Engineer: The target is a blue (type 1) copper domain-containing protein from an Acidimicrobiales bacterium.

Target sequence: MGIAVAVALLVGASACGDDDGDEAADTSATSTTAEATTTTLGVTTVEVVARDYTFDGVPETVAAGSTISITTEDGGEPHEFVAARLPDGETRSVDELIALPEAEFGALFADEEGTLVTIALPGTTDTPGPVVGDGTLTLPGRYLYLCTFPQGTTVEDVQNATGPLQGEDPHYTLGMFGELTVEEVGSGG

Starting minibinder: NKYFIFYLQYRSIVYLLLRQLEPEVGKKIAKEYAEKLEKEEDEEKQQEIWQEFIKKLKEKIEEQQ

A model of the two together, with the target as the first chain:
Amino acid sequence: MGIAVAVALLVGASACGDDDGDEAADTSATSTTAEATTTTLGVTTVEVVARDYTFDGVPETVAAGSTISITTEDGGEPHEFVAARLPDGETRSVDELIALPEAEFGALFADEEGTLVTIALPGTTDTPGPVVGDGTLTLPGRYLYLCTFPQGTTVEDVQNATGPLQGEDPHYTLGMFGELTVEEVGSGG
Amino acid sequence: NKYFIFYLQYRSIVYLLLRQLEPEVGKKIAKEYAEKLEKEEDEEKQQEIWQEFIKKLKEKIEEQQ
Repeated sequence: MGIAVAVALLVGASACGDDDGDEAADTSATSTTAEATTTTLGVTTVEVVARDYTFDGVPETVAAGSTISITTEDGGEPHEFVAARLPDGETRSVDELIALPEAEFGALFADEEGTLVTIALPGTTDTPGPVVGDGTLTLPGRYLYLCTFPQGTTVEDVQNATGPLQGEDPHYTLGMFGELTVEEVGSGG
Repeated sequence: NKYFIFYLQYRSIVYLLLRQLEPEVGKKIAKEYAEKLEKEEDEEKQQEIWQEFIKKLKEKIEEQQ
């Protein structure tokens, strides 16, 4: 059976208190910019805004162990940020990947350890807990991220759902997807 | 195969419900249903298990009210 549905939900540690890292520090600043922009290779929480139908603020790279906090704009549709680690040999563009037949497309998301999920209703912010995996971008690699909710999904649809959401085009078919790279901590060469 | 897309949405729904439960209650239920899903190979039966999981979580949330 090709589906590893052993849901990483069980791997989530107890939800509190174990990420008090003093590990704020590190090292190689690389980005250029104004304003106190210091780029240290360190674990961080990245703030992303979800809108109909795009994500704003997703960085090109982050350190392994970082997470994504999303805020979904008020007045629009609910959104999720689902990121899945691609196999190391995958060379297709994310534009090609989102156009795959559904079975092959869905198989990209079978590895729970390589997955981050966070979901915010309009006007709210969510930072992932350790419900899927440990709530971080745990493994280095290339990730595809997207929203799967159908166009027209309401807050009530999400809150009352007992099964798959009914509706038209998934948000990623409207452009709500992208890629990012997760790098090993301390690999700063 | 639509089942993989449904899997993602089931997972998202379960994520939202687990965030509303006390962590230890949610973890226990999640472990039970993960074990059932791991043993089941039939896609239609897997969907039934997911739906039972969602129903169980909603019942527990209502008990907390």

Analyst: Every structure and outcome here comes from prediction rather than measurement.

Engineer: Would mutating the binder's Leu18 to Met and Arg19 to Phe make it better?

Analyst: Probably not; it looks worse than the starting design, our reference. In helix 1, Arg19 forms a salt bridge with target Asp126 and a hydrogen bond to the Thr127 backbone. Phe only rests against Thr127, while Met18 trades target Leu9 for Val132. The binder shifts, and its Tyr15 also loses a bond to Asp126, so lost polar contacts may explain the decline.

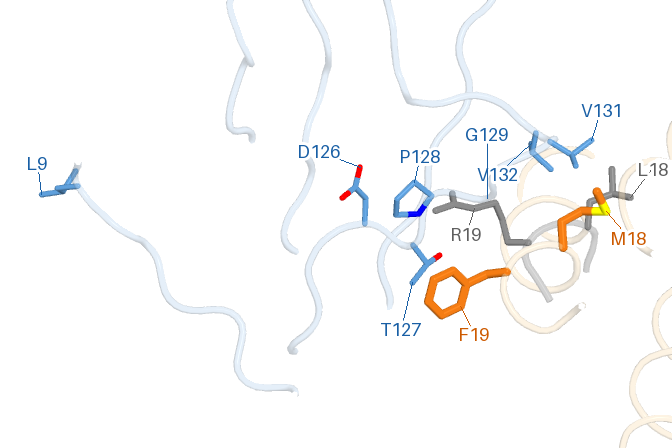
Arg19 to Phe and Leu18 to Met, with old side chains gray, new ones orange, and target residues including Asp126, Thr127 and Val131 blue. In every panel, a dashed line is a polar contact in that particular model; some don't hold up in repeat predictions, and the text doesn't count them.

Engineer: How would you describe the impact of Leu8 to Lys with Phe53 to Ile?

Analyst: Negative, most likely. Leu8 in helix 1 lies against target Phe109, and Phe53 in helix 3 against target Leu9. The variant cannot be placed reliably, so its contacts are unknown. A charge in a hydrophobic spot is a plausible cost, but either mutation could be responsible.

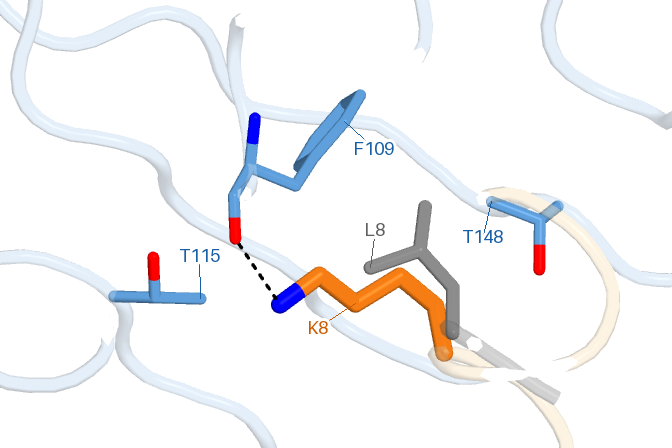
Leu8 to Lys, with target Phe109, Thr115 and Thr148.

Engineer: Is the variant with Gln9 to Arg and Tyr15 to Phe a stronger or weaker binder than the reference?

Analyst: Weaker, by prediction. Gln9 hydrogen-bonds to the target backbone at Thr148 and Leu165, and Tyr15 to target Asp126. Arg is longer than Gln and Phe lacks Tyr's hydroxyl, so both sites may suffer, though there is no dependable structure to check.

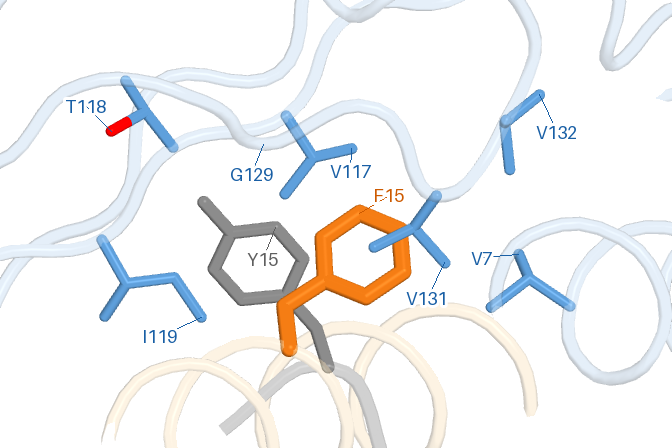
Tyr15 to Phe, with target Val117, Thr118, Ile119 and Val131.

Engineer: Give me a call on Phe6 to Leu with Ile54 to Leu: keep, cut, or indifferent?

Analyst: Cut; predicted binding worsens. Position 6 still meets target Pro164, and position 54 target Thr162. The binder shifts, moving its Phe4 from target Ile3 and Ala103 toward Phe109 and Ala110. These contacts offer no clear explanation.

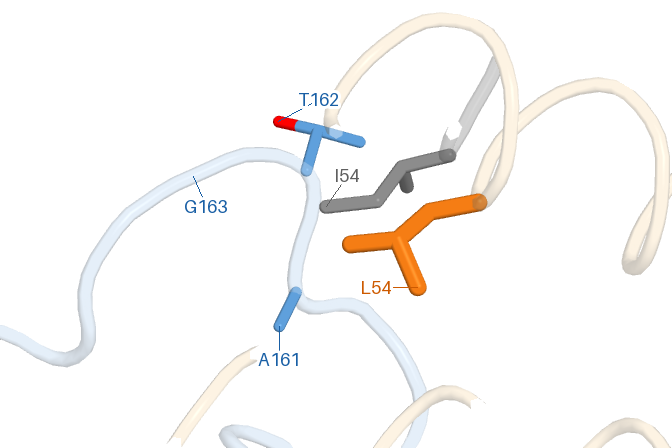
Ile54 to Leu, with target Ala161, Thr162 and Gly163.

Engineer: Tell me whether Arg11 to Leu with Ser12 to Trp gains or loses affinity.

Analyst: It is predicted to lose affinity. Arg11's salt bridge to target Glu112 and Ser12's hydrogen bond to target Glu80 both disappear. In a shifted pose, Leu11 touches target Leu10 and Val132, and Trp12 reaches a patch including Ile119, Phe149 and Leu165. The added hydrophobic contact apparently does not repay the polar losses.

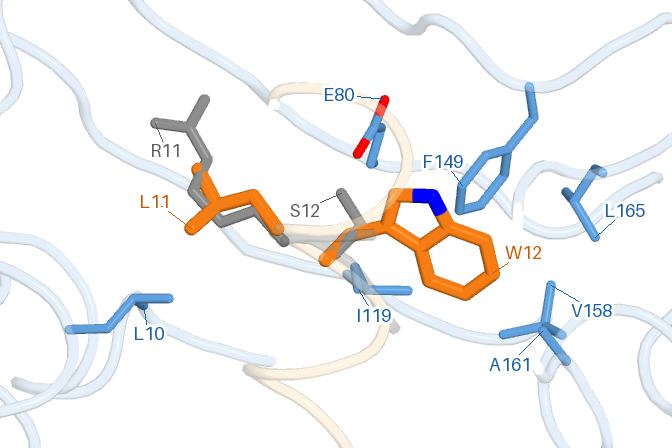
Ser12 to Trp and Arg11 to Leu, with target Leu10, Glu80, Ile119 and Phe149.

Engineer: Would Ile5 to Ala with Lys58 to Phe improve the binder?

Analyst: Probably not; it looks worse. Ile5 sits against target Phe105, whereas the small Ala only grazes Thr148. In helix 3, Phe58 lies along target Asn160 to Thr162 but cannot make Lys58's hydrogen bond to the Gln159 backbone. The binder moves, and either loss could matter.

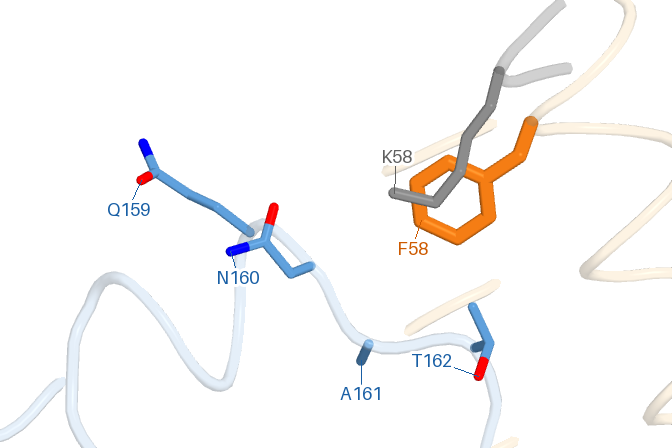
Lys58 to Phe, with target Gln159 through Thr162.

Engineer: What impact does Ile54 to Leu with Lys58 to Glu have on binding?

Analyst: Strongly negative, most likely. Both original residues touch target Thr162, and the variant has no trustworthy placement. Glu reverses the charge and cannot donate Lys58's hydrogen bond to target Gln159, which may contribute. Leu54 also appeared in an earlier losing pair, so the blame stays unresolved.

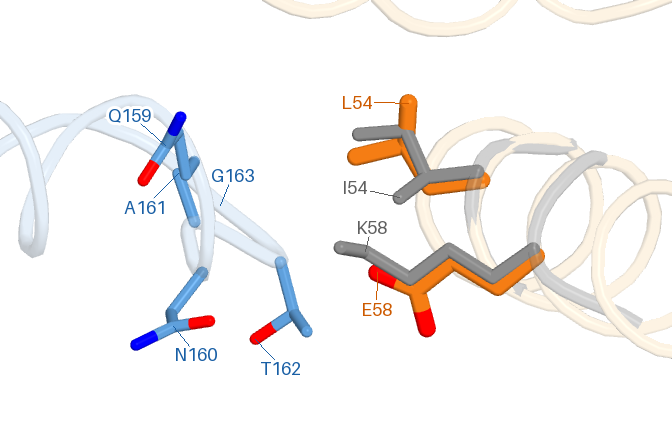
Lys58 to Glu and Ile54 to Leu, overlaid on the earlier design's pose, with target Gln159 through Gly163.

Engineer: Is Glu38 to Tyr with Phe53 to Gln stronger or weaker than the reference?

Analyst: Weaker, as modelled. Position 38 in helix 2 hardly reaches the target with either side chain. Gln53 gives up Phe's contact with target Leu9, and binder Tyr7 loses its bond to target Glu112. Replacing an aromatic ring with a polar amide may remove useful packing.

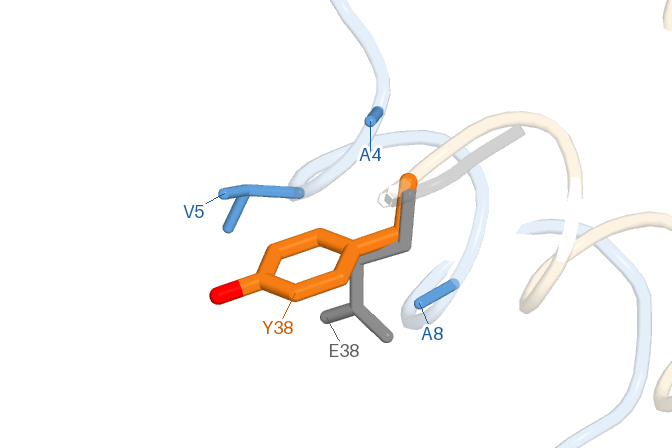
Glu38 to Tyr, with the old binder overlaid on the new pose, beside target Ala4, Val5 and Ala8.

Engineer: Keep, cut, or indifferent on Phe6 to Tyr with Tyr15 to Arg?

Analyst: Keep; predicted binding improves greatly, and this becomes the reference. Tyr6 stays on target Pro164. Arg15 retains contact with target Thr118 and Ile119 and turns the hydrogen bond to Asp126 into a salt bridge. Binder Phe4 and Ile5 also gain contact with target Phe109. Charge pairing and packing may both help, but this step isolates neither mutation.

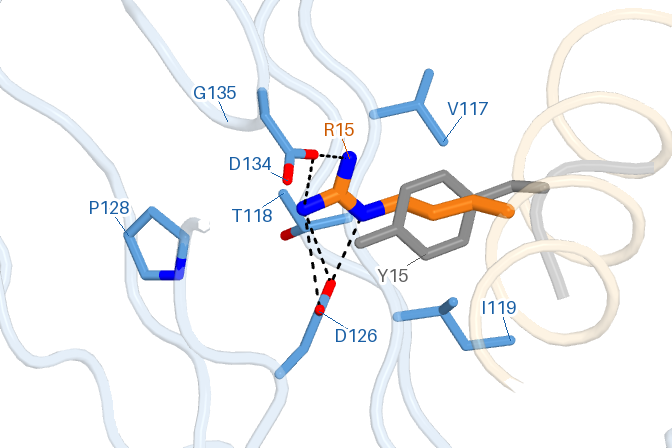
Tyr15 to Arg, with target Val117, Thr118, Ile119 and Asp126.

Engineer: Does Phe4 to Met with Lys27 to His gain or lose affinity?

Analyst: Neither; computed affinity is about unchanged, so the reference stays. Met4 covers target Gly106, Phe109 and Ala110 as Phe does, missing only Ala107, which suggests a flexible hydrophobic chain can serve here. Position 27 merely brushes the target either way.

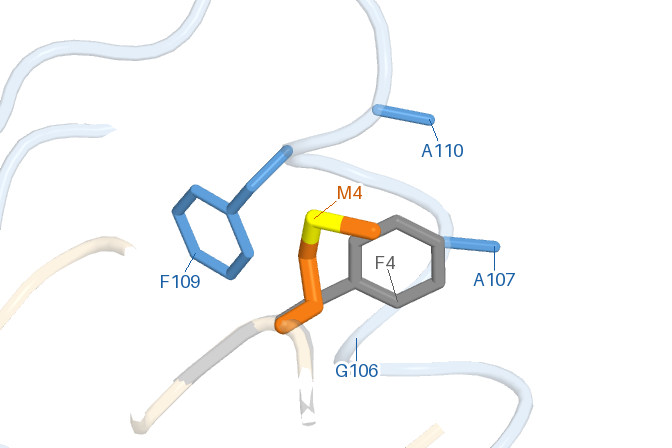
Phe4 to Met, with target Gly106, Ala107, Phe109 and Ala110.

Engineer: Would Arg15 to Gln with Lys31 to Asn make the binder better?

Analyst: Probably not; it looks unchanged, and neither is kept. Gln15 loses the salt bridge to target Asp126 but bonds to the Val117 backbone and touches Val132. Binder Arg19 gains a bond to the target's Ile119 backbone, while position 31 remains peripheral. The new contacts may compensate, so a charge at 15 seems dispensable.

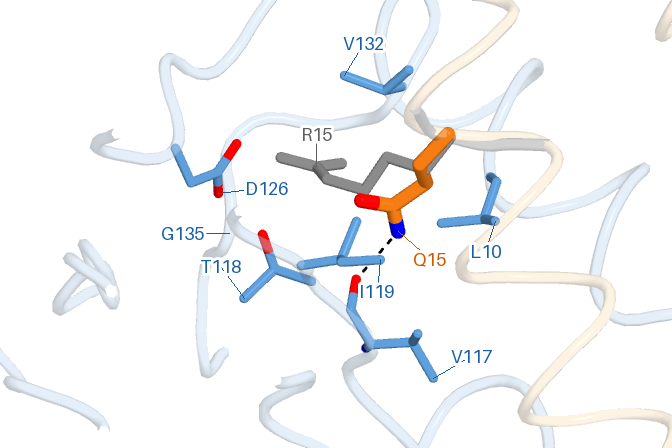
Arg15 to Gln, with target Val117, Ile119, Asp126 and Val132.

Engineer: How would you describe the impact of Tyr6 to Asp with Glu38 to Ser?

Analyst: Negligible, most likely, so the reference holds. Asp6 still meets target Pro164, while position 38 exchanges contact with target Gly2 for a glancing touch on Ala4. An aromatic ring at 6 does not appear essential in this background.

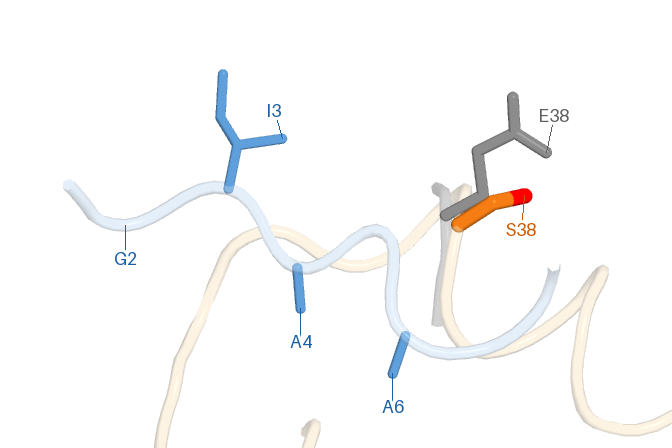
Glu38 to Ser, with target Gly2, Ile3, Ala4 and Ala6.

Engineer: Does Leu8 to Lys with Gln9 to Trp give a stronger or weaker binder?

Analyst: Far weaker, by prediction. Leu8 nestles against target Val82 and Phe109, while Lys scarcely reaches Phe109. Trp9 touches target Pro164 but loses Gln's hydrogen bonds to Thr148 and Leu165. The binder shifts, and its Ile5 loses its packing too. Charge and bulk here probably disrupt a closely fitted patch.

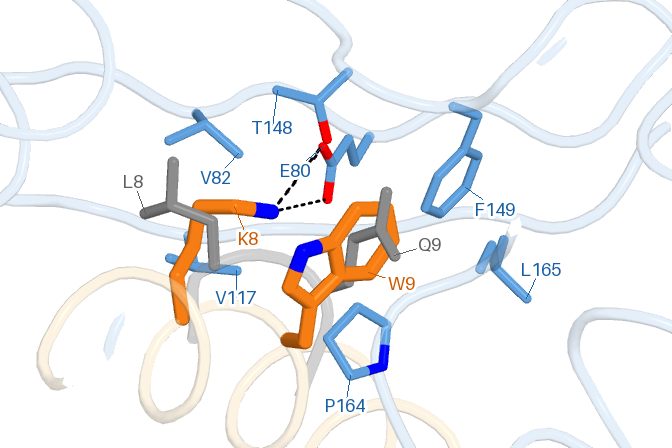
Gln9 to Trp and Leu8 to Lys, with target Val82, Thr148, Pro164 and Leu165.

Engineer: What is your call on Tyr7 to Asn with Leu8 to Met?

Analyst: Keep; modelled binding improves, making this the reference. Tyr7 has no consistent partner by now, and Asn only skims target Glu112. Met8 preserves the hydrophobic contact with target Val82 and Phe109. Binder Lys2 gains target Glu102, while binder Ile54 leaves Thr162. Met's flexibility may improve the fit, but the contacts do not settle the cause.

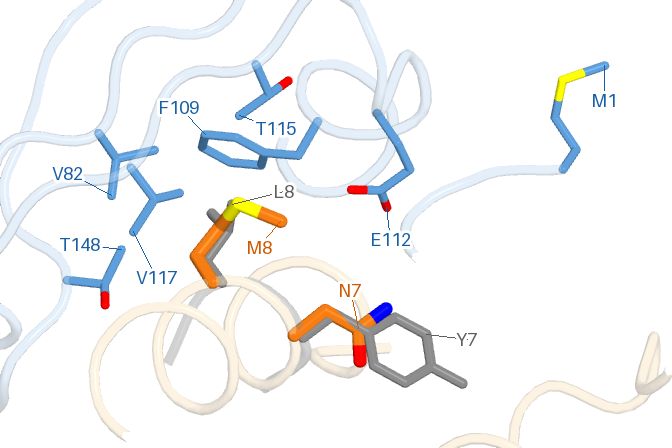
Leu8 to Met and Tyr7 to Asn, with target Val82, Phe109 and Glu112.

Engineer: Tell me whether Leu16 to Glu with Pro23 to Asp gains or loses affinity.

Analyst: Neither; expected affinity is about level, and the reference stands. Glu16 keeps Leu's contacts with target Ile119 and Leu121, perhaps through the nonpolar part of its side chain. Asp23 in helix 2 retains target Val131 and adds Pro130.

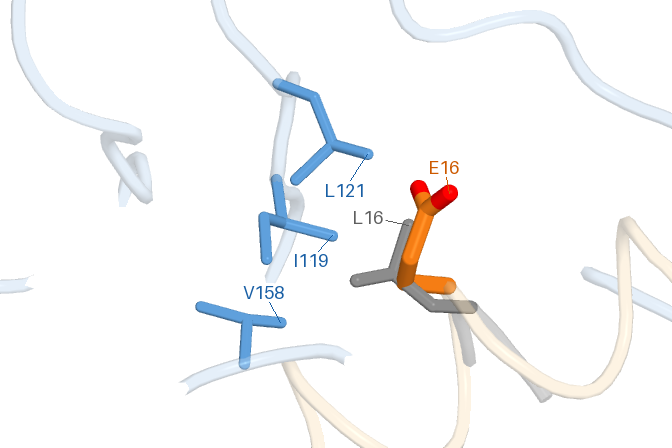
Leu16 to Glu, with target Ile119, Leu121 and Val158.

Engineer: Which design is best overall?

Analyst: The one carrying Phe6 to Tyr, Tyr7 to Asn, Leu8 to Met and Tyr15 to Arg. It is predicted to be far better than the start, with a confidently modelled interface.

Final sequence: NKYFIYNMQYRSIVRLLLRQLEPEVGKKIAKEYAEKLEKEEDEEKQQEIWQEFIKKLKEKIEEQQ

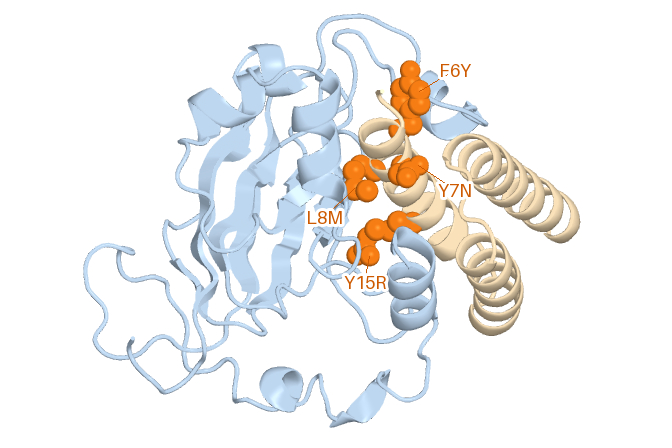
The final complex, with the target pale blue, the binder pale orange, and side chains that differ from the start as orange spheres.

Engineer: What does this target want from a binder?

Analyst: The predictions favor an interface carried by helix 1. Hydrophobic side chains at binder positions 4, 5 and 8 gather around target Phe109: Phe or Met at 4, Ile at 5, and Met or Leu at 8. Beside them, they favor Gln9 bonding to target Thr148 and Leu165, Ser12 to Glu80, and Arg19 to Asp126 and Thr127. Arg11 reaches the target's Thr115 backbone in the final design, and position 15 accepts Arg or Gln. In helix 3, Phe53 supplies packing and Lys58 a bond to the target's Gln159 backbone. Positions 16, 23, 27 and 31 look more tolerant.

The predictions disfavor Lys at 8, Arg or Trp at 9, Ala at 5, Leu at 54, replacing Phe53 or Lys58, and trading the polar contacts at 11, 12 and 19 for hydrophobic ones. Every step pairs two mutations, so each single-position preference remains an inference.